Researcher: The target is a DUF2093 domain-containing protein from Alphaproteobacteria.

Target sequence: MTLSSMSTSGAARLKFLDGDFEIVVPGAFVLCAVTQKQIPLDDLRYWSVDRQEAYFDAAAANQAYLEALAKGEPF

Starting antibody Fv, numbered sequentially along each chain: VH: QVQLLESGAVLARPGTSVKISCKASGFLFTLLVAHWVKQRPGQGLEWIGGNNVDSGETMYDPKFQGRVTITADTSTSTVFMELSSLRSEDTAVYYCARRYSGEYDYWGQGTLVTVSS VL: DIQMTQSPSSLSASVGDRVTITCKASQDIYDMLSWYQQKPEKAPKSLIYYADILEDGVPSRFSGSGSGTDYTLTISSLQPEDFATYYCLQQYSSINTFGGGTKVEIK

Folding the sequences together gives this model.
Amino acid sequence: MTLSSMSTSGAARLKFLDGDFEIVVPGAFVLCAVTQKQIPLDDLRYWSVDRQEAYFDAAAANQAYLEALAKGEPF
Amino acid sequence: QVQLLESGAVLARPGTSVKISCKASGFLFTLLVAHWVKQRPGQGLEWIGGNNVDSGETMYDPKFQGRVTITADTSTSTVFMELSSLRSEDTAVYYCARRYSGEYDYWGQGTLVTVSS
Amino acid sequence: DIQMTQSPSSLSASVGDRVTITCKASQDIYDMLSWYQQKPEKAPKSLIYYADILEDGVPSRFSGSGSGTDYTLTISSLQPEDFATYYCLQQYSSINTFGGGTKVEIK
């Protein structure tokens, strides 16, 4: 199945914890908050508990961090 | 800080084209997912299309398909929307917006396009 | 193509009133719904995303609820600055769809 980077169909919803996450709504992937790229649950490595966001890679996570810092928000 | 700055107002004749710019700053441009939204005077918001700068994927609402082209230029950190074969119902304010997570978190100030004979 | 039916199209209310606005999707959108406030001659402002998550800096009198096809924006005690037009947006589909809008006016 070829999934569009503009579509969220089939996404899971997770609750992020320190070092772990819980599945709230089952799905094959989550979306990167920054890039909207799909992250298969087995590949998920980067997230923020304070923001409840997942990130595709270190670059996306760093971008979210810099934006939170600039706004005085937790990360 | 994240900012989207659109080009200035345009007065255009029917049958011509307009190209609106949306300059992004305050974040890594190649990570941008941009959307364009139309609003006719006194009317609601209408989605036109979107572009994922990294993947190059573009999607359009079918009613604009064939008349609208959304592009990005990484060298200037700018997203463009070109609308061709202008008609009077294209008179509207056009917004660019960034998608972040499940929302459009930053919006341009809007570009007024007026199509008159 | 996902249609979004927003109701009412307009309402009149007084400061202090509880206001509810609804959006109904033509299919399940799995909480991929956001709410926006727009004042005259201004760009829309994000209020709520993922159906019920309040954007930072938005007053707590705003809340979102719903699931599946039925979603609601609530303003618990209307303030003078809340007179505006409100829109929902679904982003479940790659073709995004706004609701028709709800104009909240002073009674």
């Amino acid at each position: 199945m070829t999934l569009s980077s503009m579509s969220t169909s089939g996404a899971a919803r997770l609750k992020f914890l320190d070092g772990d996450f819980e599945i709230v709504v089952p799905g094959a992937f989550v979306l990167c908050a920054v890039t909207q790229k799909q992250i298969p649950l087995d590949d998920l490595r980067y997230w923020s508990v304070d923001r409840q966001e997942a990130y595709f890679d270190a670059a996306a996570a760093n971008q979210a961090y810099l934006e939170a810092l600039a706004k005085g928000e937790p990360f | 800080q994240v900012q989207l700055l659109e080009s200035g107002a345009v007065l255009a004749r029917p049958g011509t084209s307009v190209k609106i710019s949306c300059k992004a700053s305050g974040f890594l441009f190649t990570l941008l997912v941009a959307h364009w939204v139309k609003q006719r005077p006194g009317q609601g918001l209408e989605w036109i299309g979107g572009n994922n700068v990294d993947s190059g994927e573009t999607m359009y609402d079918p009613k604009f398909q064939g008349r609208v082209t959304i592009t990005a230029d990484t060298s200037t950190s700018t997203v463009f929307m070109e609308l061709s074969s202008l008609r009077s119902e294209d008179t509207a304010v056009y917004y660019c917006a960034r998608r972040y997570s499940g929302e459009y978190d930053y919006w341009g100030q809007g570009t007024l396009v007026t199509v008159s004979s | 193509d996902i249609q979004m039916t927003q109701s009412p199209s307009s309402l009149s209310a007084s400061v202090g009133d509880r206001v509810t606005i609804t959006c109904k999707a033509s299919q399940d959108i799995y909480d991929m719904l956001s709410w926006y406030q727009q004042k005259p001659e201004k760009a829309p402002k994000s209020l709520i995303y993922y159906a019920d998550i309040l954007e930072d800096g938005v007053p707590s009198r705003f809340s979102g609820s719903g699931s599946g096809t039925d979603y609601t924006l609530t303003i618990s005690s209307l303030q003078p600055e809340d007179f505006a037009t409100y829109y929902c947006l679904q982003q479940y589909s790659s073709i995004n769809t706004f609701g028709g809008g709800t104009k909240v006016e002073i009674k």

Modeller: All structures and changes in binding here are predictions, not measurements.

Researcher: The first step is heavy-chain Glu57Leu/Ser101Val with light-chain Asp31Glu/Ser93Val. What happens?

Modeller: Predicted binding is much weaker. Heavy-chain Glu57 in CDR-H2 hydrogen-bonds to target Ser4 and Ser5, which leucine's side chain cannot do, and that loss is the likeliest cause. Heavy-chain Val101 keeps its backbone bond to target Ala33, and light-chain Glu31 keeps the salt bridge to target Arg13.

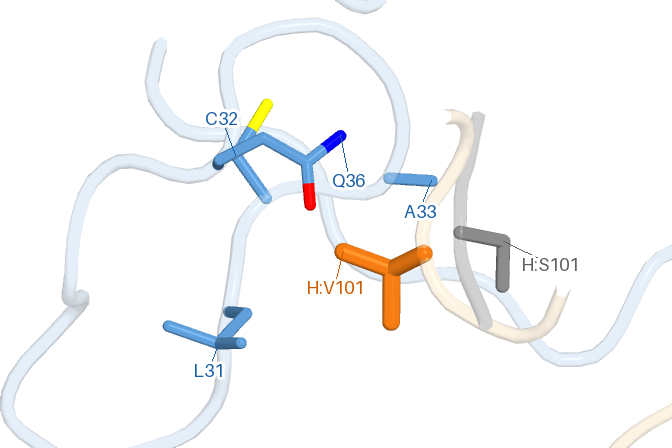
Heavy-chain Ser101Val near target Leu31, Ala33 and Gln36, with the old side chain gray, the new one orange and target residues blue. These views use one predicted model apiece and draw its polar contacts as dashes; some don't hold up in repeat predictions, and the text doesn't count them.

Researcher: What about heavy-chain Ser55Thr with light-chain Tyr30Ser?

Modeller: The pair is predicted to be helpful and becomes the template. Heavy-chain Ser55 only grazes target Ser5, whereas threonine, with its extra methyl, rests against target Lys37. Neither residue at light-chain position 30 makes lasting contact, though that edit may still contribute.

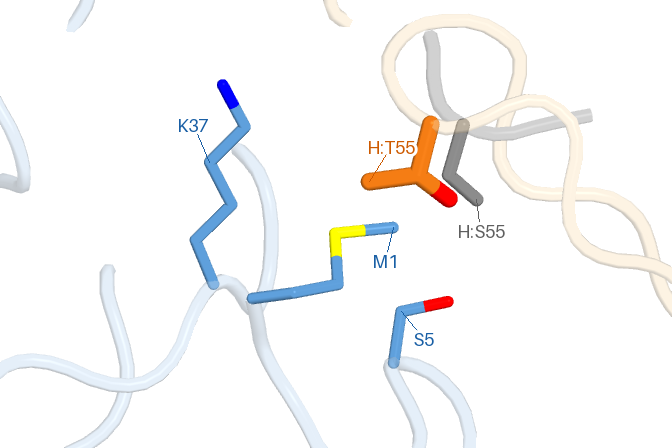
Heavy-chain Ser55Thr near target Ser5 and Lys37.

Researcher: And heavy-chain Arg99Gln alone?

Modeller: It is predicted to destabilize the complex. Glutamine at this CDR-H3 position still touches and hydrogen-bonds to target Gln36, while heavy-chain Thr55 loses target Lys37. Arginine's reach or charge may matter, but the local contacts don't show why.

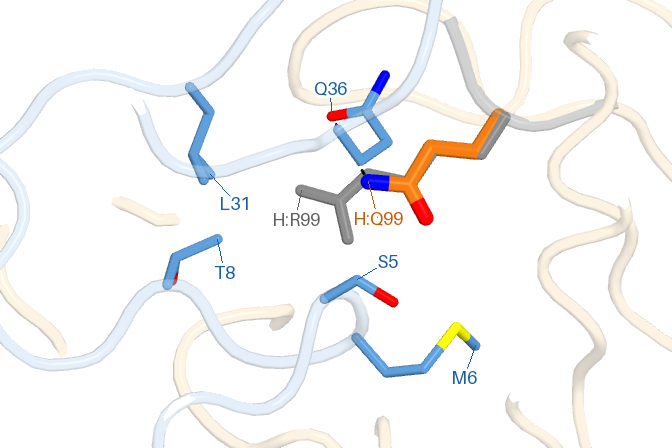
Heavy-chain Arg99Gln near target Met6, Leu31 and Gln36.

Researcher: Next is heavy-chain Gly50Asn/Ser101Thr with light-chain Tyr92Phe/Ser94Thr.

Modeller: Predicted binding is weaker, and the pose shifts. Light-chain Tyr92 in CDR-L3 hydrogen-bonds along target Ser7, Thr8 and Ser9, but phenylalanine merely brushes target Ser4. Light-chain position 94 loses target Met6, and heavy-chain Val33 and Asn52 let go of target Thr35. With so much moving, no single edit can be blamed.

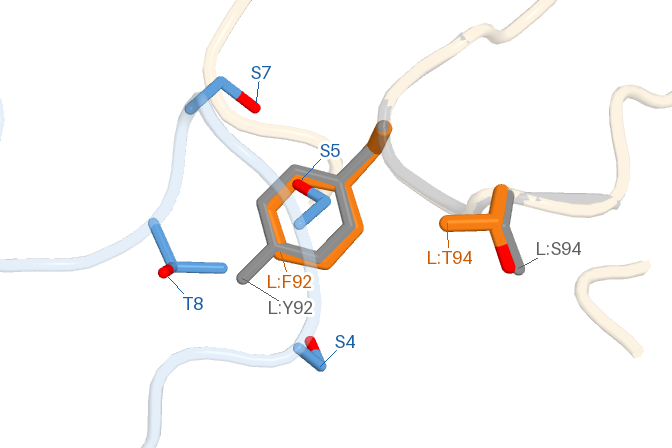
Light-chain Tyr92Phe/Ser94Thr near target Ser4, Ser7 and Thr8, with the old binder laid onto the new pose.

Researcher: How does heavy-chain Tyr100Asn/Ser101Thr with light-chain Asp56Arg/Ser94Trp fare?

Modeller: This step is predicted to be very harmful. Heavy-chain Tyr100 lies against target Ala33 and Val34 and hydrogen-bonds to target Glu53. The smaller asparagine hardly reaches this patch, and neighbouring Thr101 loses the backbone bond to target Ala33. Light-chain Arg56 gains a salt bridge to target Glu73, though it also approaches the like charge of target Arg51. Losing the ring probably dominates.

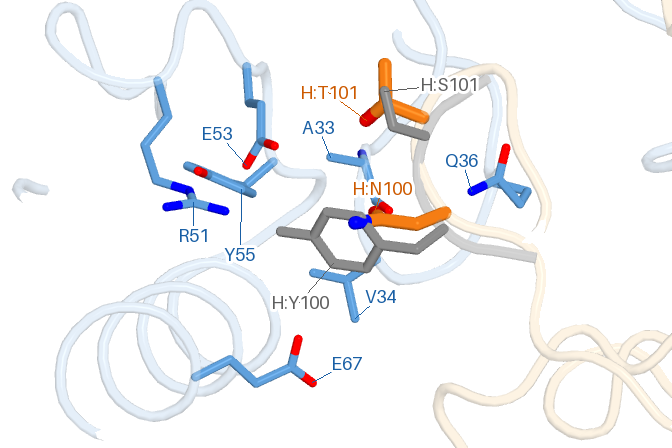
Heavy-chain Tyr100Asn/Ser101Thr near target Ala33, Val34 and Glu53.

Researcher: Consider heavy-chain Leu31Val/Val33Ser/His35Leu with light-chain Tyr92Thr.

Modeller: The complex is predicted to be strongly destabilized. The smaller side chains in CDR-H1 cover less: Val31 loses target Gln63, and Ser33 loses target Thr35. Nearby CDR-H2 contacts with target Thr35 and Lys37 also go. Light-chain Thr92 bonds to target Thr8 but gives up Ser7 and Ser9. These losses plausibly add up.

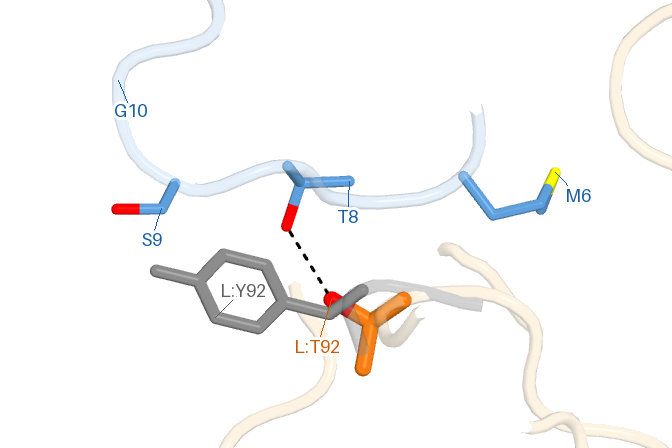
Light-chain Tyr92Thr near target Thr8 and Ser9.

Researcher: What of heavy-chain Leu28Thr/Thr55Trp/Ser101Leu with light-chain Asp56His?

Modeller: Binding is predicted to weaken. Heavy-chain Trp55 lies against target Ser4 instead of Lys37, perhaps being too bulky for threonine's place. Heavy-chain Thr28 adds a hydrogen bond to target Gln63, heavy-chain Leu101 reaches target Glu53, and light-chain His56 removes a negative charge beside target Glu73. Those apparent gains don't rescue the set.

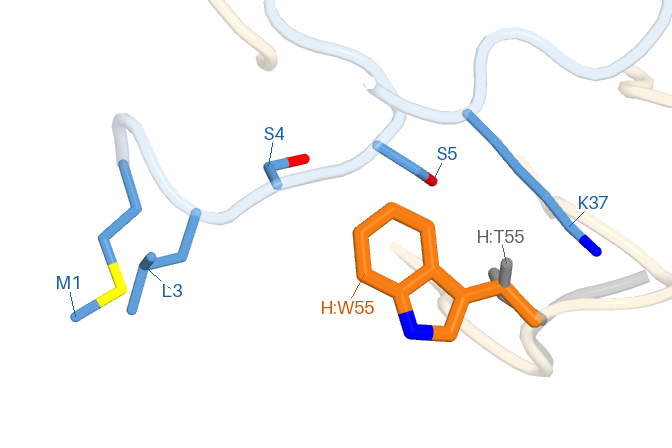
Heavy-chain Thr55Trp near target Ser4, Ser5 and Lys37.

Researcher: Now heavy-chain Arg99Ile with light-chain Gln91Ser.

Modeller: These edits are predicted to be harmful. Isoleucine still touches target Gln36 but cannot hydrogen-bond through its side chain, and light-chain Ser91 loses the backbone bond to target Thr8. As with glutamine at heavy-chain position 99, Thr55 comes away from target Lys37. Both results suggest keeping the arginine.

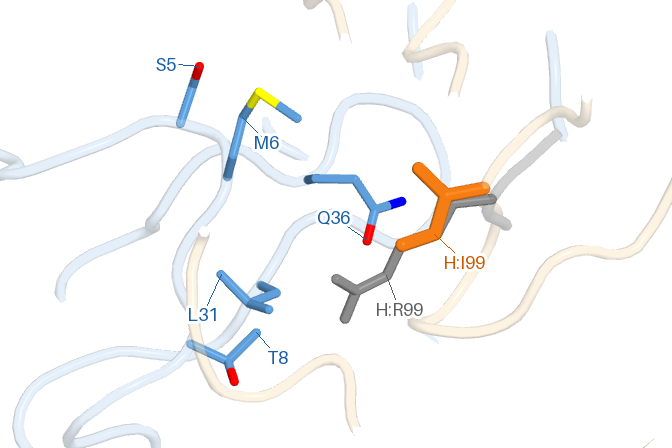
Heavy-chain Arg99Ile near target Met6, Leu31 and Gln36.

Researcher: And heavy-chain Leu28Glu/Leu31Ser/Arg98His/Tyr100Asn?

Modeller: Predicted binding is far weaker, and the pose is too uncertain to read new contacts from. In the template, heavy-chain Leu31 and Tyr100 both cover target Val34, and heavy-chain Arg98 forms a salt bridge with target Glu67. Removing that hydrophobic cover and charge pairing together probably leaves too little to anchor the antibody.

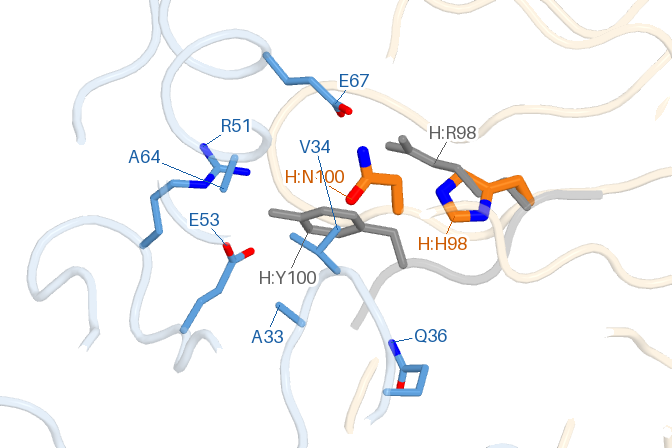
Heavy-chain Tyr100Asn/Arg98His near target Val34, Glu53 and Glu67, with the variant laid onto the earlier design's pose.

Researcher: What does light-chain Gln91Asn/Tyr92Glu do?

Modeller: It is predicted to be harmless but no improvement, so the template stays. Asn91 keeps the backbone bond to target Thr8. Glu92 keeps those to target Ser7, Thr8 and Ser9, and its side chain bonds to Thr8 instead of Ser9. This grip relies largely on backbone atoms, which may explain why the ring is dispensable here.

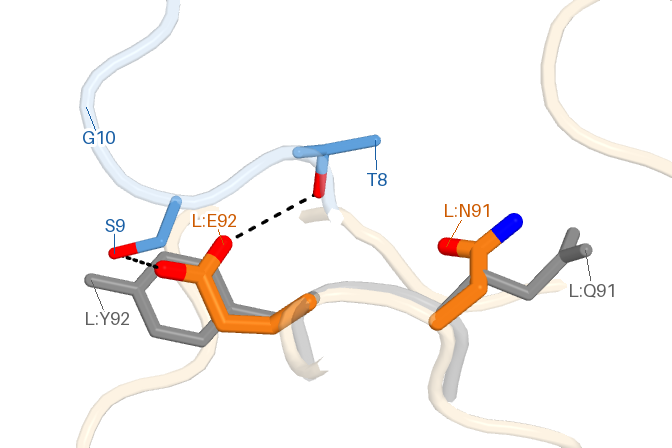
Light-chain Tyr92Glu/Gln91Asn near target Thr8, Ser9 and Gly10.

Researcher: And light-chain Gln91Leu by itself?

Modeller: Predicted binding is stronger, and the edit joins the template. Leucine loses the backbone bond to target Thr8 and only skims that residue, while light-chain Tyr92 settles against Thr8 and drops its bond to target Ser7. The contacts don't explain the gain, since Tyr92 also meets Thr8 in the Ser91 variant. Leucine may support the loop from within the antibody.

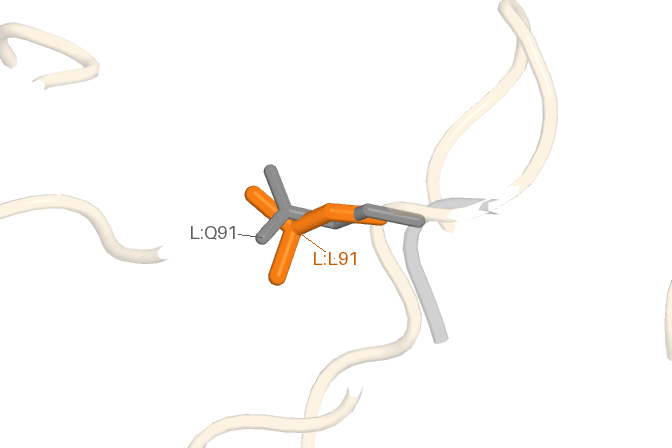
Light-chain Gln91Leu, with no target residue close enough to be drawn.

Researcher: Take heavy-chain Val53Leu/Asp54Ser/Thr58Ile with light-chain Ser94Gly.

Modeller: The set is predicted to stabilize the complex and is carried forward. Heavy-chain Ser54 trades a salt bridge with target Lys37 for contact with target Thr35, so that charge pair seems expendable. Heavy-chain positions 53 and 58 make no lasting target contact before or after. Light-chain Gly94 keeps the backbone bond to target Met6 without needing a side chain. The credit cannot be divided among these edits.

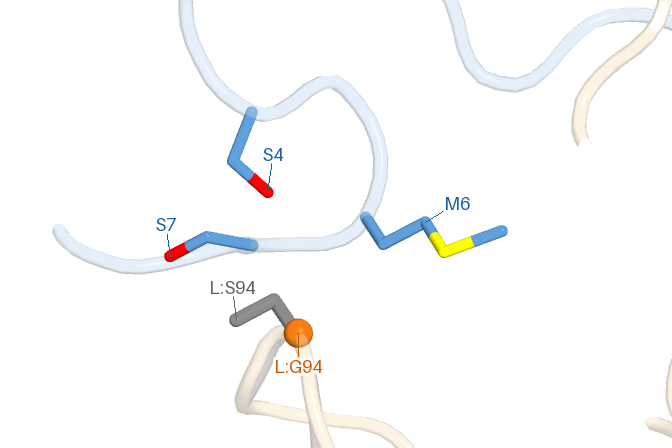
Light-chain Ser94Gly near target Ser4, Met6 and Ser7.

Researcher: How about heavy-chain Phe27Tyr/Ser101Glu?

Modeller: The prediction is for weaker binding. Tyr27, like phenylalanine, only brushes target Gln63 and Glu67. Glu101 keeps the bond to target Ala33 and adds a backbone bond to target Gln36, but it brings a negative charge beside target Glu53. Repulsion is a plausible cause.

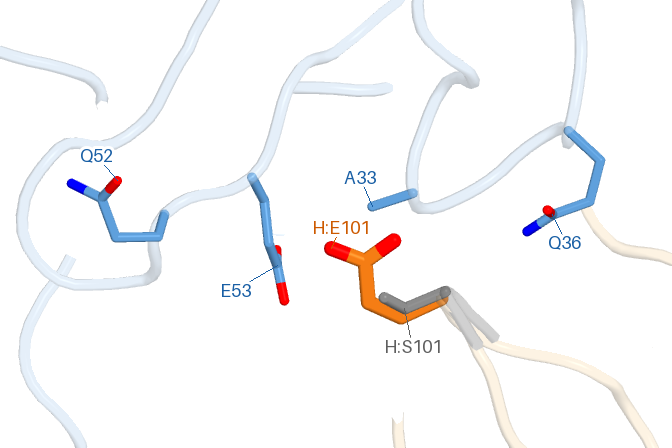
Heavy-chain Ser101Glu near target Ala33, Gln36 and Glu53.

Researcher: Then heavy-chain Tyr100Ile with light-chain Asp56His?

Modeller: That is predicted to destabilize the complex greatly. Isoleucine retains target Val34 but loses Ala33 and the hydrogen bond to Glu53. Light-chain His56 touches target Lys71 and bonds to target Glu73, yet the pair still suffers. Taken with the asparagine variants, this suggests heavy-chain position 100 needs both a broad ring and a polar tip.

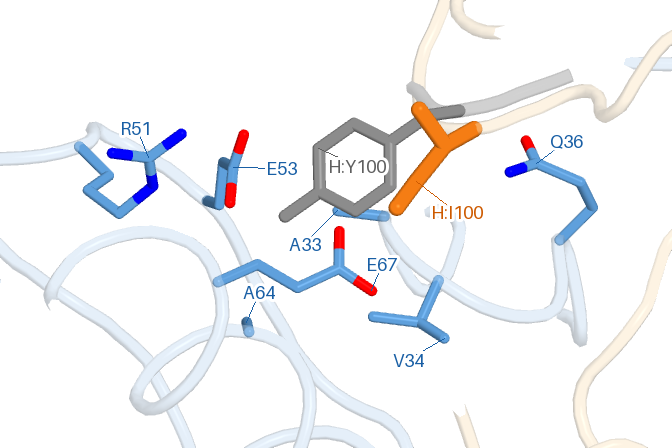
Heavy-chain Tyr100Ile near target Ala33, Val34 and Glu53.

Researcher: What about heavy-chain Leu28Tyr with light-chain Asp56Gly/Tyr92His/Ser93Ile?

Modeller: Predicted binding is about the same, and the template stays. Light-chain His92 loses target Thr8 and Ser9, and heavy-chain Glu57 loses its bonds to target Ser5. In exchange, heavy-chain Tyr28 leans on target Gln63, light-chain Ile93 meets target Phe29, and light-chain Gly56 removes the like charge near target Glu73. Gains and losses may cancel.

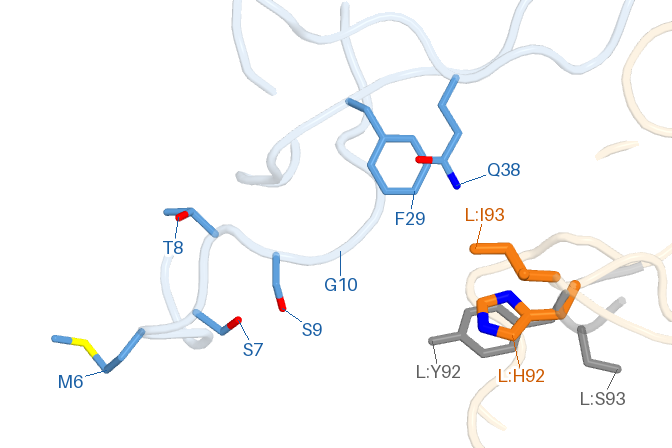
Light-chain Tyr92His/Ser93Ile near target Thr8, Ser9 and Phe29.

Researcher: Which design is best overall?

Modeller: The template carrying heavy-chain Val53Leu/Asp54Ser/Ser55Thr/Thr58Ile and light-chain Tyr30Ser/Gln91Leu/Ser94Gly. Its predicted binding is far stronger than the starting design's, with a confidently modelled interface.

Its sequence is: VH: QVQLLESGAVLARPGTSVKISCKASGFLFTLLVAHWVKQRPGQGLEWIGGNNLSTGEIMYDPKFQGRVTITADTSTSTVFMELSSLRSEDTAVYYCARRYSGEYDYWGQGTLVTVSS VL: DIQMTQSPSSLSASVGDRVTITCKASQDISDMLSWYQQKPEKAPKSLIYYADILEDGVPSRFSGSGSGTDYTLTISSLQPEDFATYYCLQLYSGINTFGGGTKVEIK

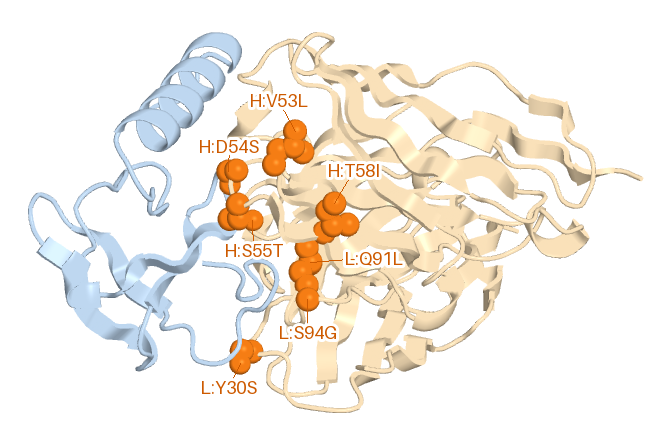
The whole final complex, with the target pale blue, the binder pale orange and side chains that differ from the start as orange spheres.

Researcher: What does this target want from a binder?

Modeller: The predictions favor a close fit over target Ala33 to Lys37. On the heavy chain, that means hydrophobic Leu31 and Val33, tyrosine at 100 reaching target Glu53, arginine at 99 against target Gln36, and small polar residues at 54 and 55. Heavy-chain Arg98 and light-chain Asp31 supply opposite charges for target Glu67 and Arg13.

Target Ser4 to Ser9 appears to suit hydrogen-bonding partners: heavy-chain Glu57 and the backbone of light-chain positions 92 and 94. Leucine is favored at light-chain position 91.

The predictions argue against replacing heavy-chain Arg99 or Tyr100, shrinking the CDR-H1 side chains, or placing an acid beside target Glu53. Every variant enlarging heavy-chain Ser101 also has weaker predicted binding, although that edit never appears alone.